# Design review: a minibinder against a Pseudomonas DUF3892 domain-containing protein

The starting design was an 88-residue minibinder that laid its first two helices against a DUF3892 domain-containing protein from Pseudomonas. All structures and binding effects here were computed rather than measured, and may be mistaken.

Target sequence: MYIQRIRVSKQTGNIVYVAAYEPGSDTFYWVHRGFIAQLINQGVPFNTRYKKGENWVTGARVEVYEGDFLRTVANGTERDNLESLPTEKV

Starting design: SKILKLFKVFVNSLKNVKSIEEAFDLFSLLSKIAKKSAKNPSEKEILKYFNRTVHKALFYFSQYGDESDKELIKKVQEALEEFVEEIQ

Here is the predicted structure of the unmutated complex.
Amino acid sequence: MYIQRIRVSKQTGNIVYVAAYEPGSDTFYWVHRGFIAQLINQGVPFNTRYKKGENWVTGARVEVYEGDFLRTVANGTERDNLESLPTEKV
Amino acid sequence: SKILKLFKVFVNSLKNVKSIEEAFDLFSLLSKIAKKSAKNPSEKEILKYFNRTVHKALFYFSQYGDESDKELIKKVQEALEEFVEEIQ
């Protein structure tokens, strides 16, 4: 499963929603981060995915942090982090 | 079963849902994931029954036009929690 975009709270700065994509599909769903966290805990793998030129590149593995928050496995300042994805404030 | 665990994830996640449309989107994504996880005829039948039950609950409560989406989602969650208890 892939995450390609995020929505962050204007009030807290935390990720609230993510755009979740099924592999091999252009269909996506805006879903609450807590749903993704529970899916990861059930063994459903999620990675970021980002555009490099005209192509999509699989990014970092997403993991659950502090109960139901999401973070990427550390690769420093690389473009494949959750916070580097296209962001909308809500 | 794995399908039952995914159903429980859906029911629990309704606490964070703010609209009926969001509930349908959540259900749609979960159904795709669960379909790939159902490996045998028994799991596929459980998934079919689960999909029908969730769709019926969402559709039934979505027809209550005088209540807020939060109240309707709460009723959906309560109905589905009763269903989970019955099949355990």

Binder helix 1 followed a target helix, with Val9 against target Phe35, Gln38 and Leu39, and Asn12 and Ser13 hydrogen bonding to target Gln38. Binder helix 2 gathered Leu26, Leu29 and Leu30 around target Phe35, covered Tyr29 on a target strand, and brought Lys32 and Lys36 up to Glu22 in a target loop. Every replacement below refers to the binder.

1. K2R changed a helix 1 lysine that had no lasting contact with the target. The replacement was predicted to be neutral for binding. Arg2 found no partner either, which probably explains the result, although binder Lys36 lost its packing against target Glu22. The starting design remained the current lead.

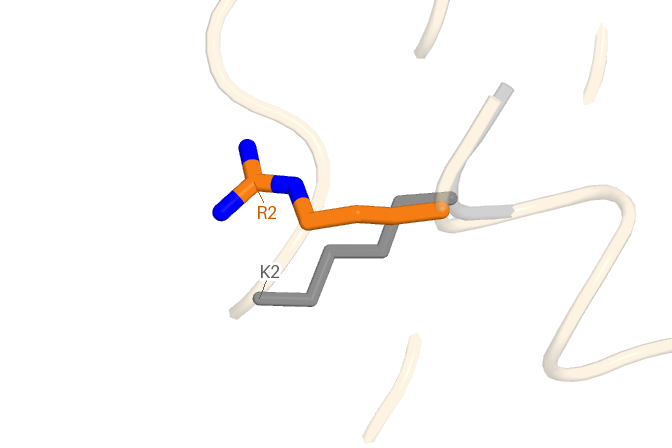
K2R, with the old side chain gray and the new one orange; target residues, blue in close-ups, are too distant to appear here. In every panel, a dashed line is a polar contact in that particular model; some don't hold up in repeat predictions, and the text doesn't count them.

2. D25N removed the charge from a helix 2 aspartate that rested against target Tyr29. I'd call it a predicted winner for binding, and it became the current lead. Asn25 hydrogen bonded to the backbone of target Trp30, while binder Val9 reached target Gln42 and binder Leu29 reached target Ala20. Binder Asn16 left target His32, and binder Lys32 lost its hydrogen bond to target Tyr29. An amide can both donate and accept hydrogen bonds, so it may suit this strand better than a carboxylate, which is also costlier to pull out of water.

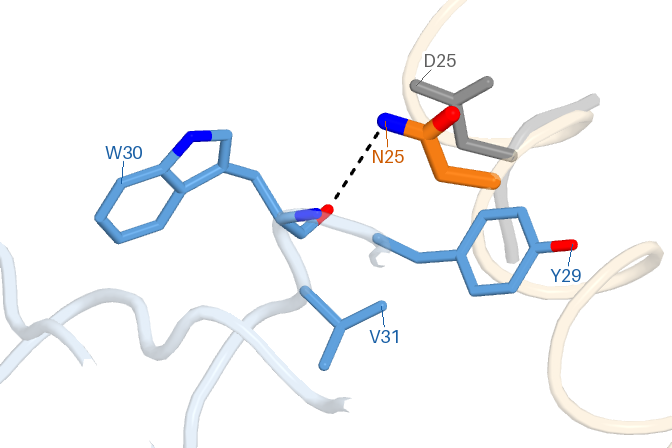
D25N beside target Tyr29, Trp30 and Val31.

3. K5R+L26T replaced Lys5, which by now only grazed target Gln42, and Leu26, which lay against target Val31 and Phe35. The binder carrying both outperformed the current lead in predicted binding, and both were carried forward with D25N. Arg5 packed against and hydrogen bonded to target Gln42, while Thr26 kept only target Phe35. Binder Asn16 regained target His32, but the hydrogen bonds from binder Ser13 and Asn25 were lost. Arginine's longer reach is a plausible cause, though neither replacement was tried alone.

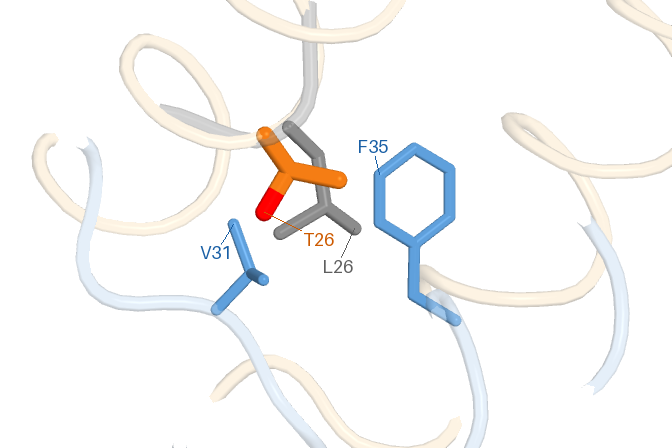
L26T beside target Val31 and Phe35.

4. E22D+K32R shortened the binder's own Glu22, which brushed target Tyr17 and His32, and replaced Lys32, which lay against target Glu22 and Tyr29. With this pair included, the binder was expected to track the current lead closely, and the pair was not kept. Asp22 had no stable target contact, while Arg32 retained the lysine's partners and added a salt bridge to target Glu22. The effects may have cancelled, or both may have been small.

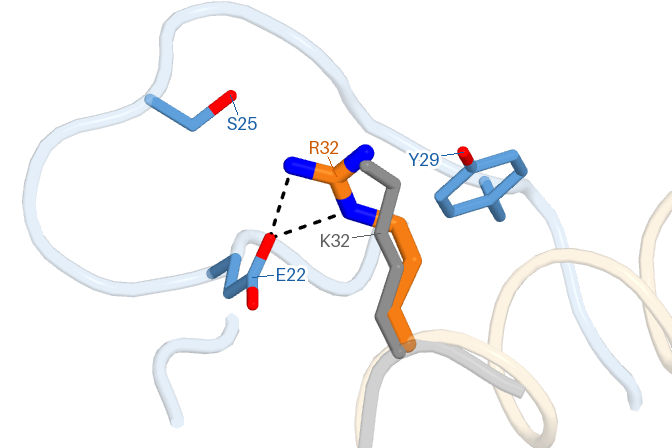
K32R with target Glu22, Ser25 and Tyr29.

5. R5Y+K32Q replaced the arginine bonded to target Gln42 and the lysine beside target Glu22 and Tyr29. My read of the prediction was a probable large loss in affinity, and the current lead stood. Tyr5 only skimmed target Gln42, which binder Val9 also lost, and Gln32 kept target Glu22 but not Tyr29. Losing the arginine's hydrogen bond and removing a positive charge near an acidic residue could both have contributed.

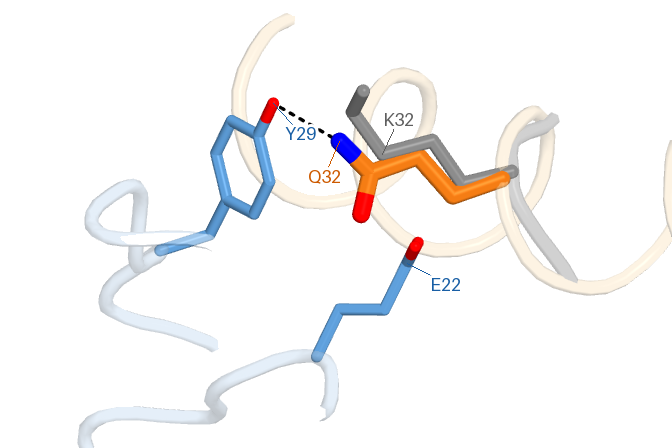
K32Q with target Glu22 and Tyr29.

6. S28Y put an aromatic ring in place of a helix 2 serine that touched target Tyr29. With it in place, the binder appeared to match the current lead in modelled binding, so the lead was unchanged. Tyr28 touched the same target tyrosine, and binder Asn25 settled against it too. The position evidently had room for a ring, but the added bulk alone brought no clear benefit.

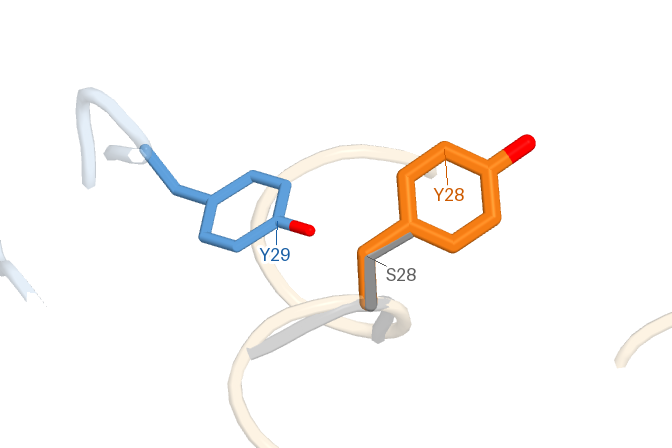
S28Y next to target Tyr29.

7. N16S+L29P replaced Asn16, which touched target His32, and Leu29, which sat among target Tyr29, Val31 and Phe35. The pair was predicted to be strongly unfavorable for binding and was dropped. The binder could no longer be placed reliably on the target. Proline lacks the backbone hydrogen that a helix needs, so it probably distorted helix 2 while removing a central hydrophobic contact, although Ser16 may have shared the blame.

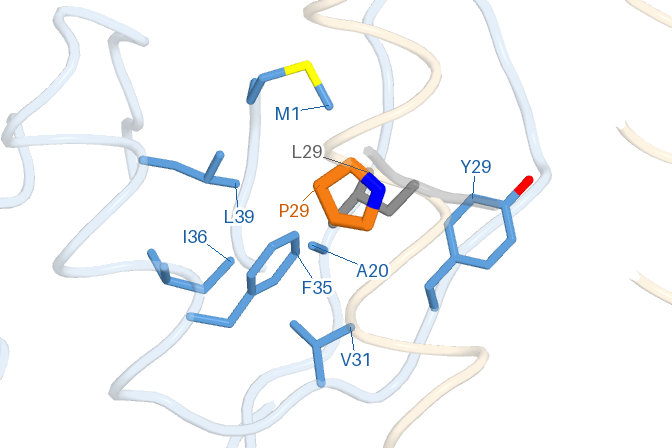
L29P laid onto the earlier design's pose, among target Met1, Ala20, Tyr29, Val31, Phe35, Ile36 and Leu39.

8. I33V trimmed a carbon from the isoleucine that met target Met1, Leu39 and Val44. I'd call it neutral for predicted binding, and the current lead kept Ile33. Val33 held target Met1 and Val44 but no longer reached Leu39, and binder Leu6 took over from Arg5 in packing against target Gln42. A smaller branched side chain seemed to cover enough of this hydrophobic patch.

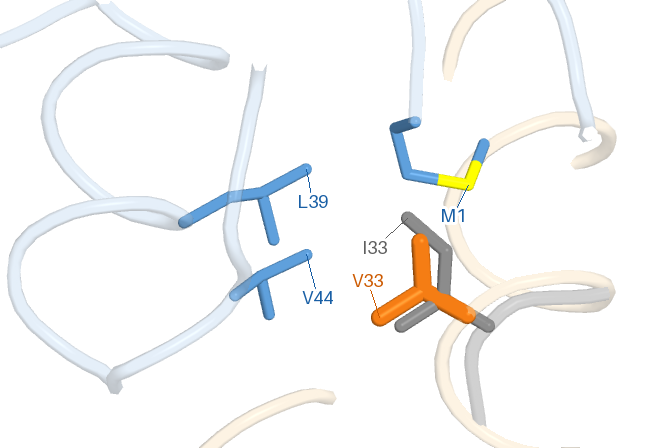
I33V with target Met1, Leu39 and Val44.

9. V9T+N25H replaced Val9, nestled against target Phe35, Gln38, Leu39 and Gln42, and Asn25, which lightly touched target Tyr29, Trp30 and Val31. This design fell far short of the current lead in computed binding and was set aside. Thr9 lost target Leu39 and hydrogen bonded to target Gln42, while binder Arg5 lost its own bond there. His25 met target Tyr29 and bonded to the target's Trp30 backbone, and binder Glu22 bonded to target Tyr17. A hydroxyl in a largely hydrophobic site may have cost more than the new bonds repaid, but the histidine's effect could not be separated.

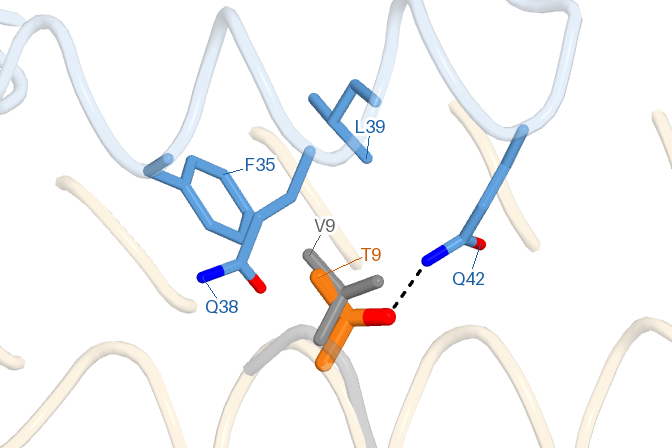
V9T with target Phe35, Gln38, Leu39 and Gln42.

10. T26V+L30I changed two helix 2 residues that both leaned on target Phe35. With these replacements included, the binder was expected to underperform the current lead, and neither was kept. Both new residues still met target Phe35, with Val26 adding target Val31 and Ile30 adding target Leu39, and binder Asn25 gained target Tyr29. The contacts did not explain the decline. One possibility is that isoleucine, which branches close to the backbone, fitted the helix less comfortably than leucine.

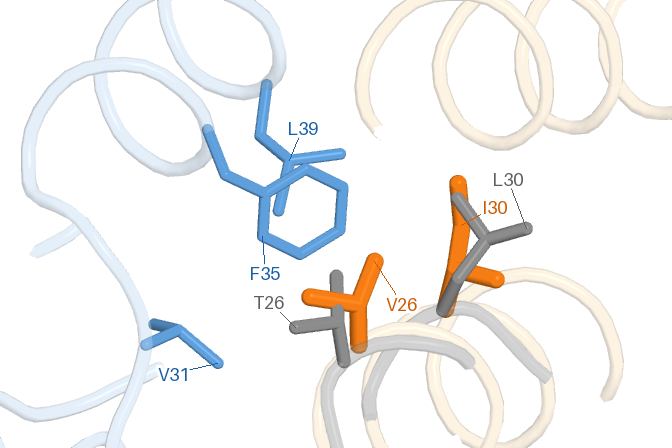
T26V+L30I with target Val31, Phe35 and Leu39.

11. V11A+K36M replaced Val11, which had no regular target partner, and Lys36, which packed against target Glu22 and formed a salt bridge with it. I read the computed result as a likely steep drop in affinity, and the current lead stayed. Ala11 remained off the interface, and Met36 touched target Met1 instead of Glu22. Binder Arg5 and Asn16 lost packing contacts, although binder Asn25 regained its bond to the target backbone. The missing salt bridge is the likeliest cause, but alanine might also have loosened the binder's own fold.

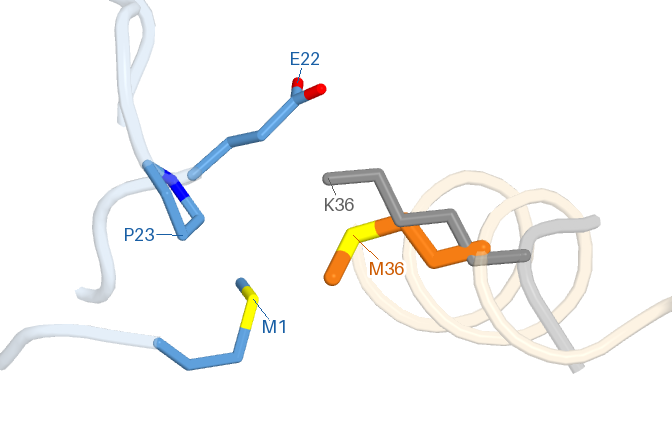
K36M with target Met1, Glu22 and Pro23.

12. L6G+L29I replaced Leu6, at the fringe of target Leu39, Gln42 and Val44, and Leu29, seated on target Tyr29, Val31 and Phe35. With both in place, predicted binding appeared far weaker than the current lead's, and they were discarded. No dependable binding pose emerged. Glycine may have destabilized helix 1, and isoleucine, although as hydrophobic as leucine, may have had an unsuitable shape for the central site.

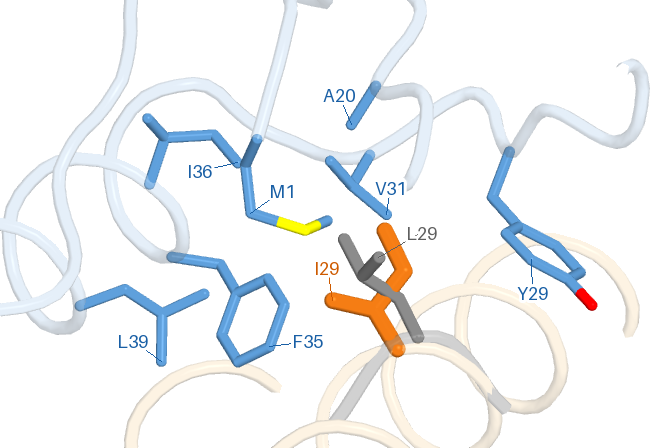
L29I among target Met1, Ala20, Tyr29, Val31, Phe35, Ile36 and Leu39.

13. A38I enlarged a binder loop alanine that made no persistent target contact. It was computed to be neutral for binding and was not carried forward. Ile38 also stayed clear of the target, and binder Arg5 lost its packing against target Gln42 without evident cost. The loop position was probably too remote to matter much.

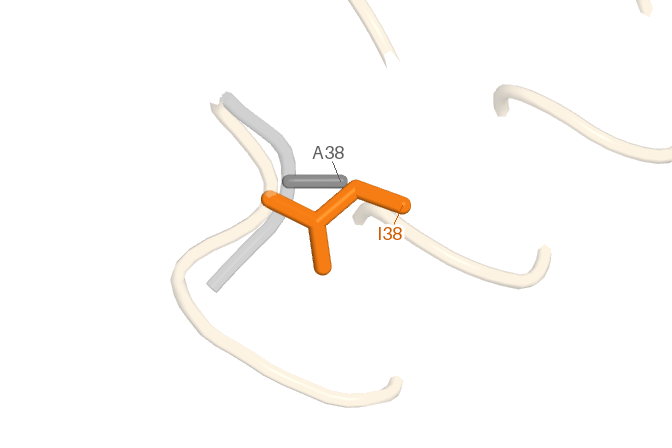
A38I, with no target residue near enough to be drawn.

14. V9Y+S28G enlarged the valine facing target Phe35, Gln38, Leu39 and Gln42, and removed the serine side chain beside target Tyr29. I'd call the pair a heavy loser for predicted binding, and the current lead held. Tyr9 touched target Gln38 and hydrogen bonded to Gln42 but lost Phe35 and Leu39, while Gly28 scarcely reached target Tyr29. Binder Ile33 lost target Met1, though binder Glu22, Asn25 and Leu29 gained contacts. The ring was probably too large for valine's hydrophobic niche, and glycine may have weakened helix 2.

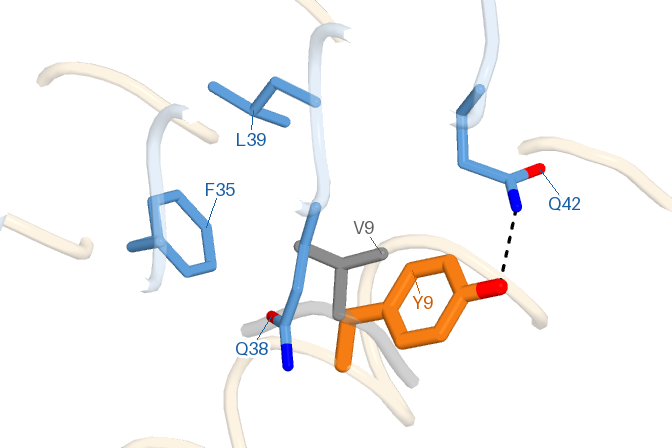
V9Y with target Phe35, Gln38, Leu39 and Gln42.

15. L6N+L29W replaced the leucine that skirted target Leu39, Gln42 and Val44 and the leucine lodged against target Tyr29, Val31 and Phe35. The resulting binder trailed the current lead by a wide margin in modelled binding and was not kept. Its position on the target was too uncertain to assign contacts. Tryptophan may have overfilled the central site, while asparagine put a polar group beside a hydrophobic patch.

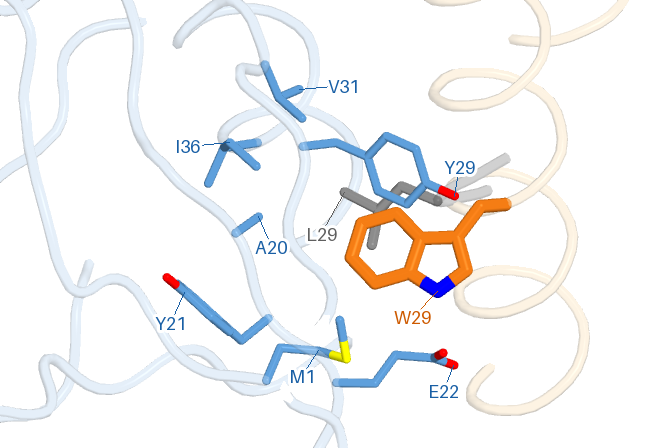
L29W among target Met1, Ala20, Tyr21, Glu22, Tyr29, Val31 and Ile36.

16. L29M+I33P changed Leu29, on target Tyr29, Val31 and Phe35, and Ile33, one helical turn away on target Met1, Leu39 and Val44. As long as both were included, the binder was expected to bind far more weakly than the current lead, so they were dropped. The prediction settled on no trustworthy pose. Proline probably disrupted helix 2, which left open whether methionine alone would be tolerated.

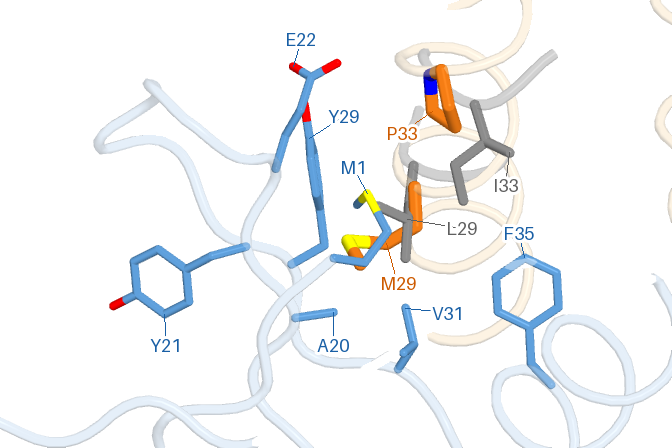
L29M+I33P laid onto the earlier design's pose, with target Met1, Ala20, Tyr21, Glu22, Tyr29, Val31 and Phe35.

17. S28Y+L30F placed aromatic rings at Ser28, which touched target Tyr29, and Leu30, which touched target Phe35. My read of the prediction was a probable gain in affinity, and this design became the current lead. Binder Tyr28 and Asn25 both lay against target Tyr29, while Phe30 only grazed target Phe35. Because S28Y alone had been neutral in design 6, the gain seemed to need Phe30, by itself or together with Tyr28. The contacts did not show why, though better packing within the binder is one possibility.

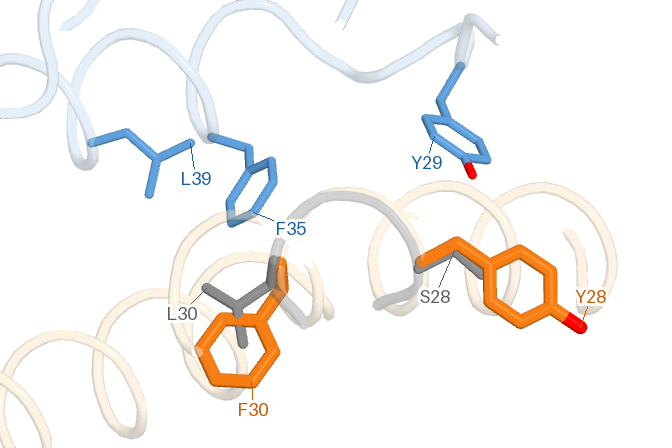
S28Y+L30F with target Tyr29, Phe35 and Leu39.

The best design overall was design 17, carrying K5R+D25N+L26T+S28Y+L30F. It was predicted to bind far better than the starting design, and its interface was modelled with confidence.

Final design: SKILRLFKVFVNSLKNVKSIEEAFNTFYLFSKIAKKSAKNPSEKEILKYFNRTVHKALFYFSQYGDESDKELIKKVQEALEEFVEEIQ

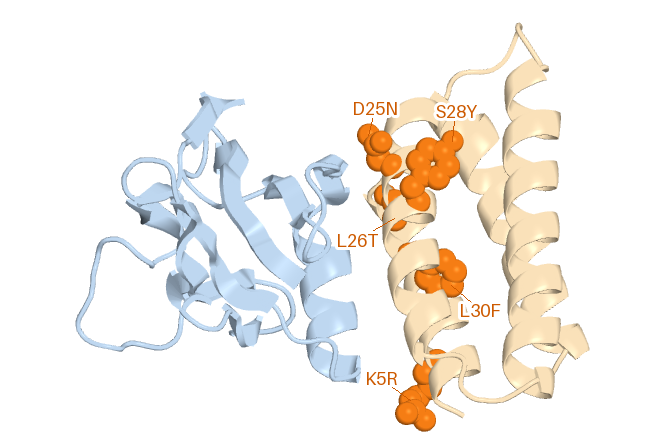
The whole final complex, with the target pale blue, the binder pale orange and the side chains that differ from the start as orange spheres.

The predictions favored a closely fitted hydrophobic centre on this target: binder Val9 against target Phe35 and Leu39, binder Leu29 among target Ala20, Tyr29, Val31 and Phe35, and isoleucine or valine at binder position 33 over target Met1 and Val44. Around it they favored long, basic binder side chains, with Arg5 hydrogen bonding to target Gln42, and Lys36 and either lysine or arginine at position 32 pairing with target Glu22. Beside target Tyr29, they preferred asparagine to aspartate at binder position 25. Binder Thr26 was favored together with Arg5, and Phe30 together with Tyr28.

The predictions went against designs with proline or glycine in the contacting helices, a polar or bulky residue at binder position 9, a substitute for binder Leu6 or Leu29, or an uncharged residue at binder position 32 or 36. Each of these warnings came from paired replacements, so the individual causes remain inferences. Extra contacts and hydrogen bonds also appeared in several losing designs, and the predictions favored preserving the hydrophobic fit and the charge pairing over simply adding more.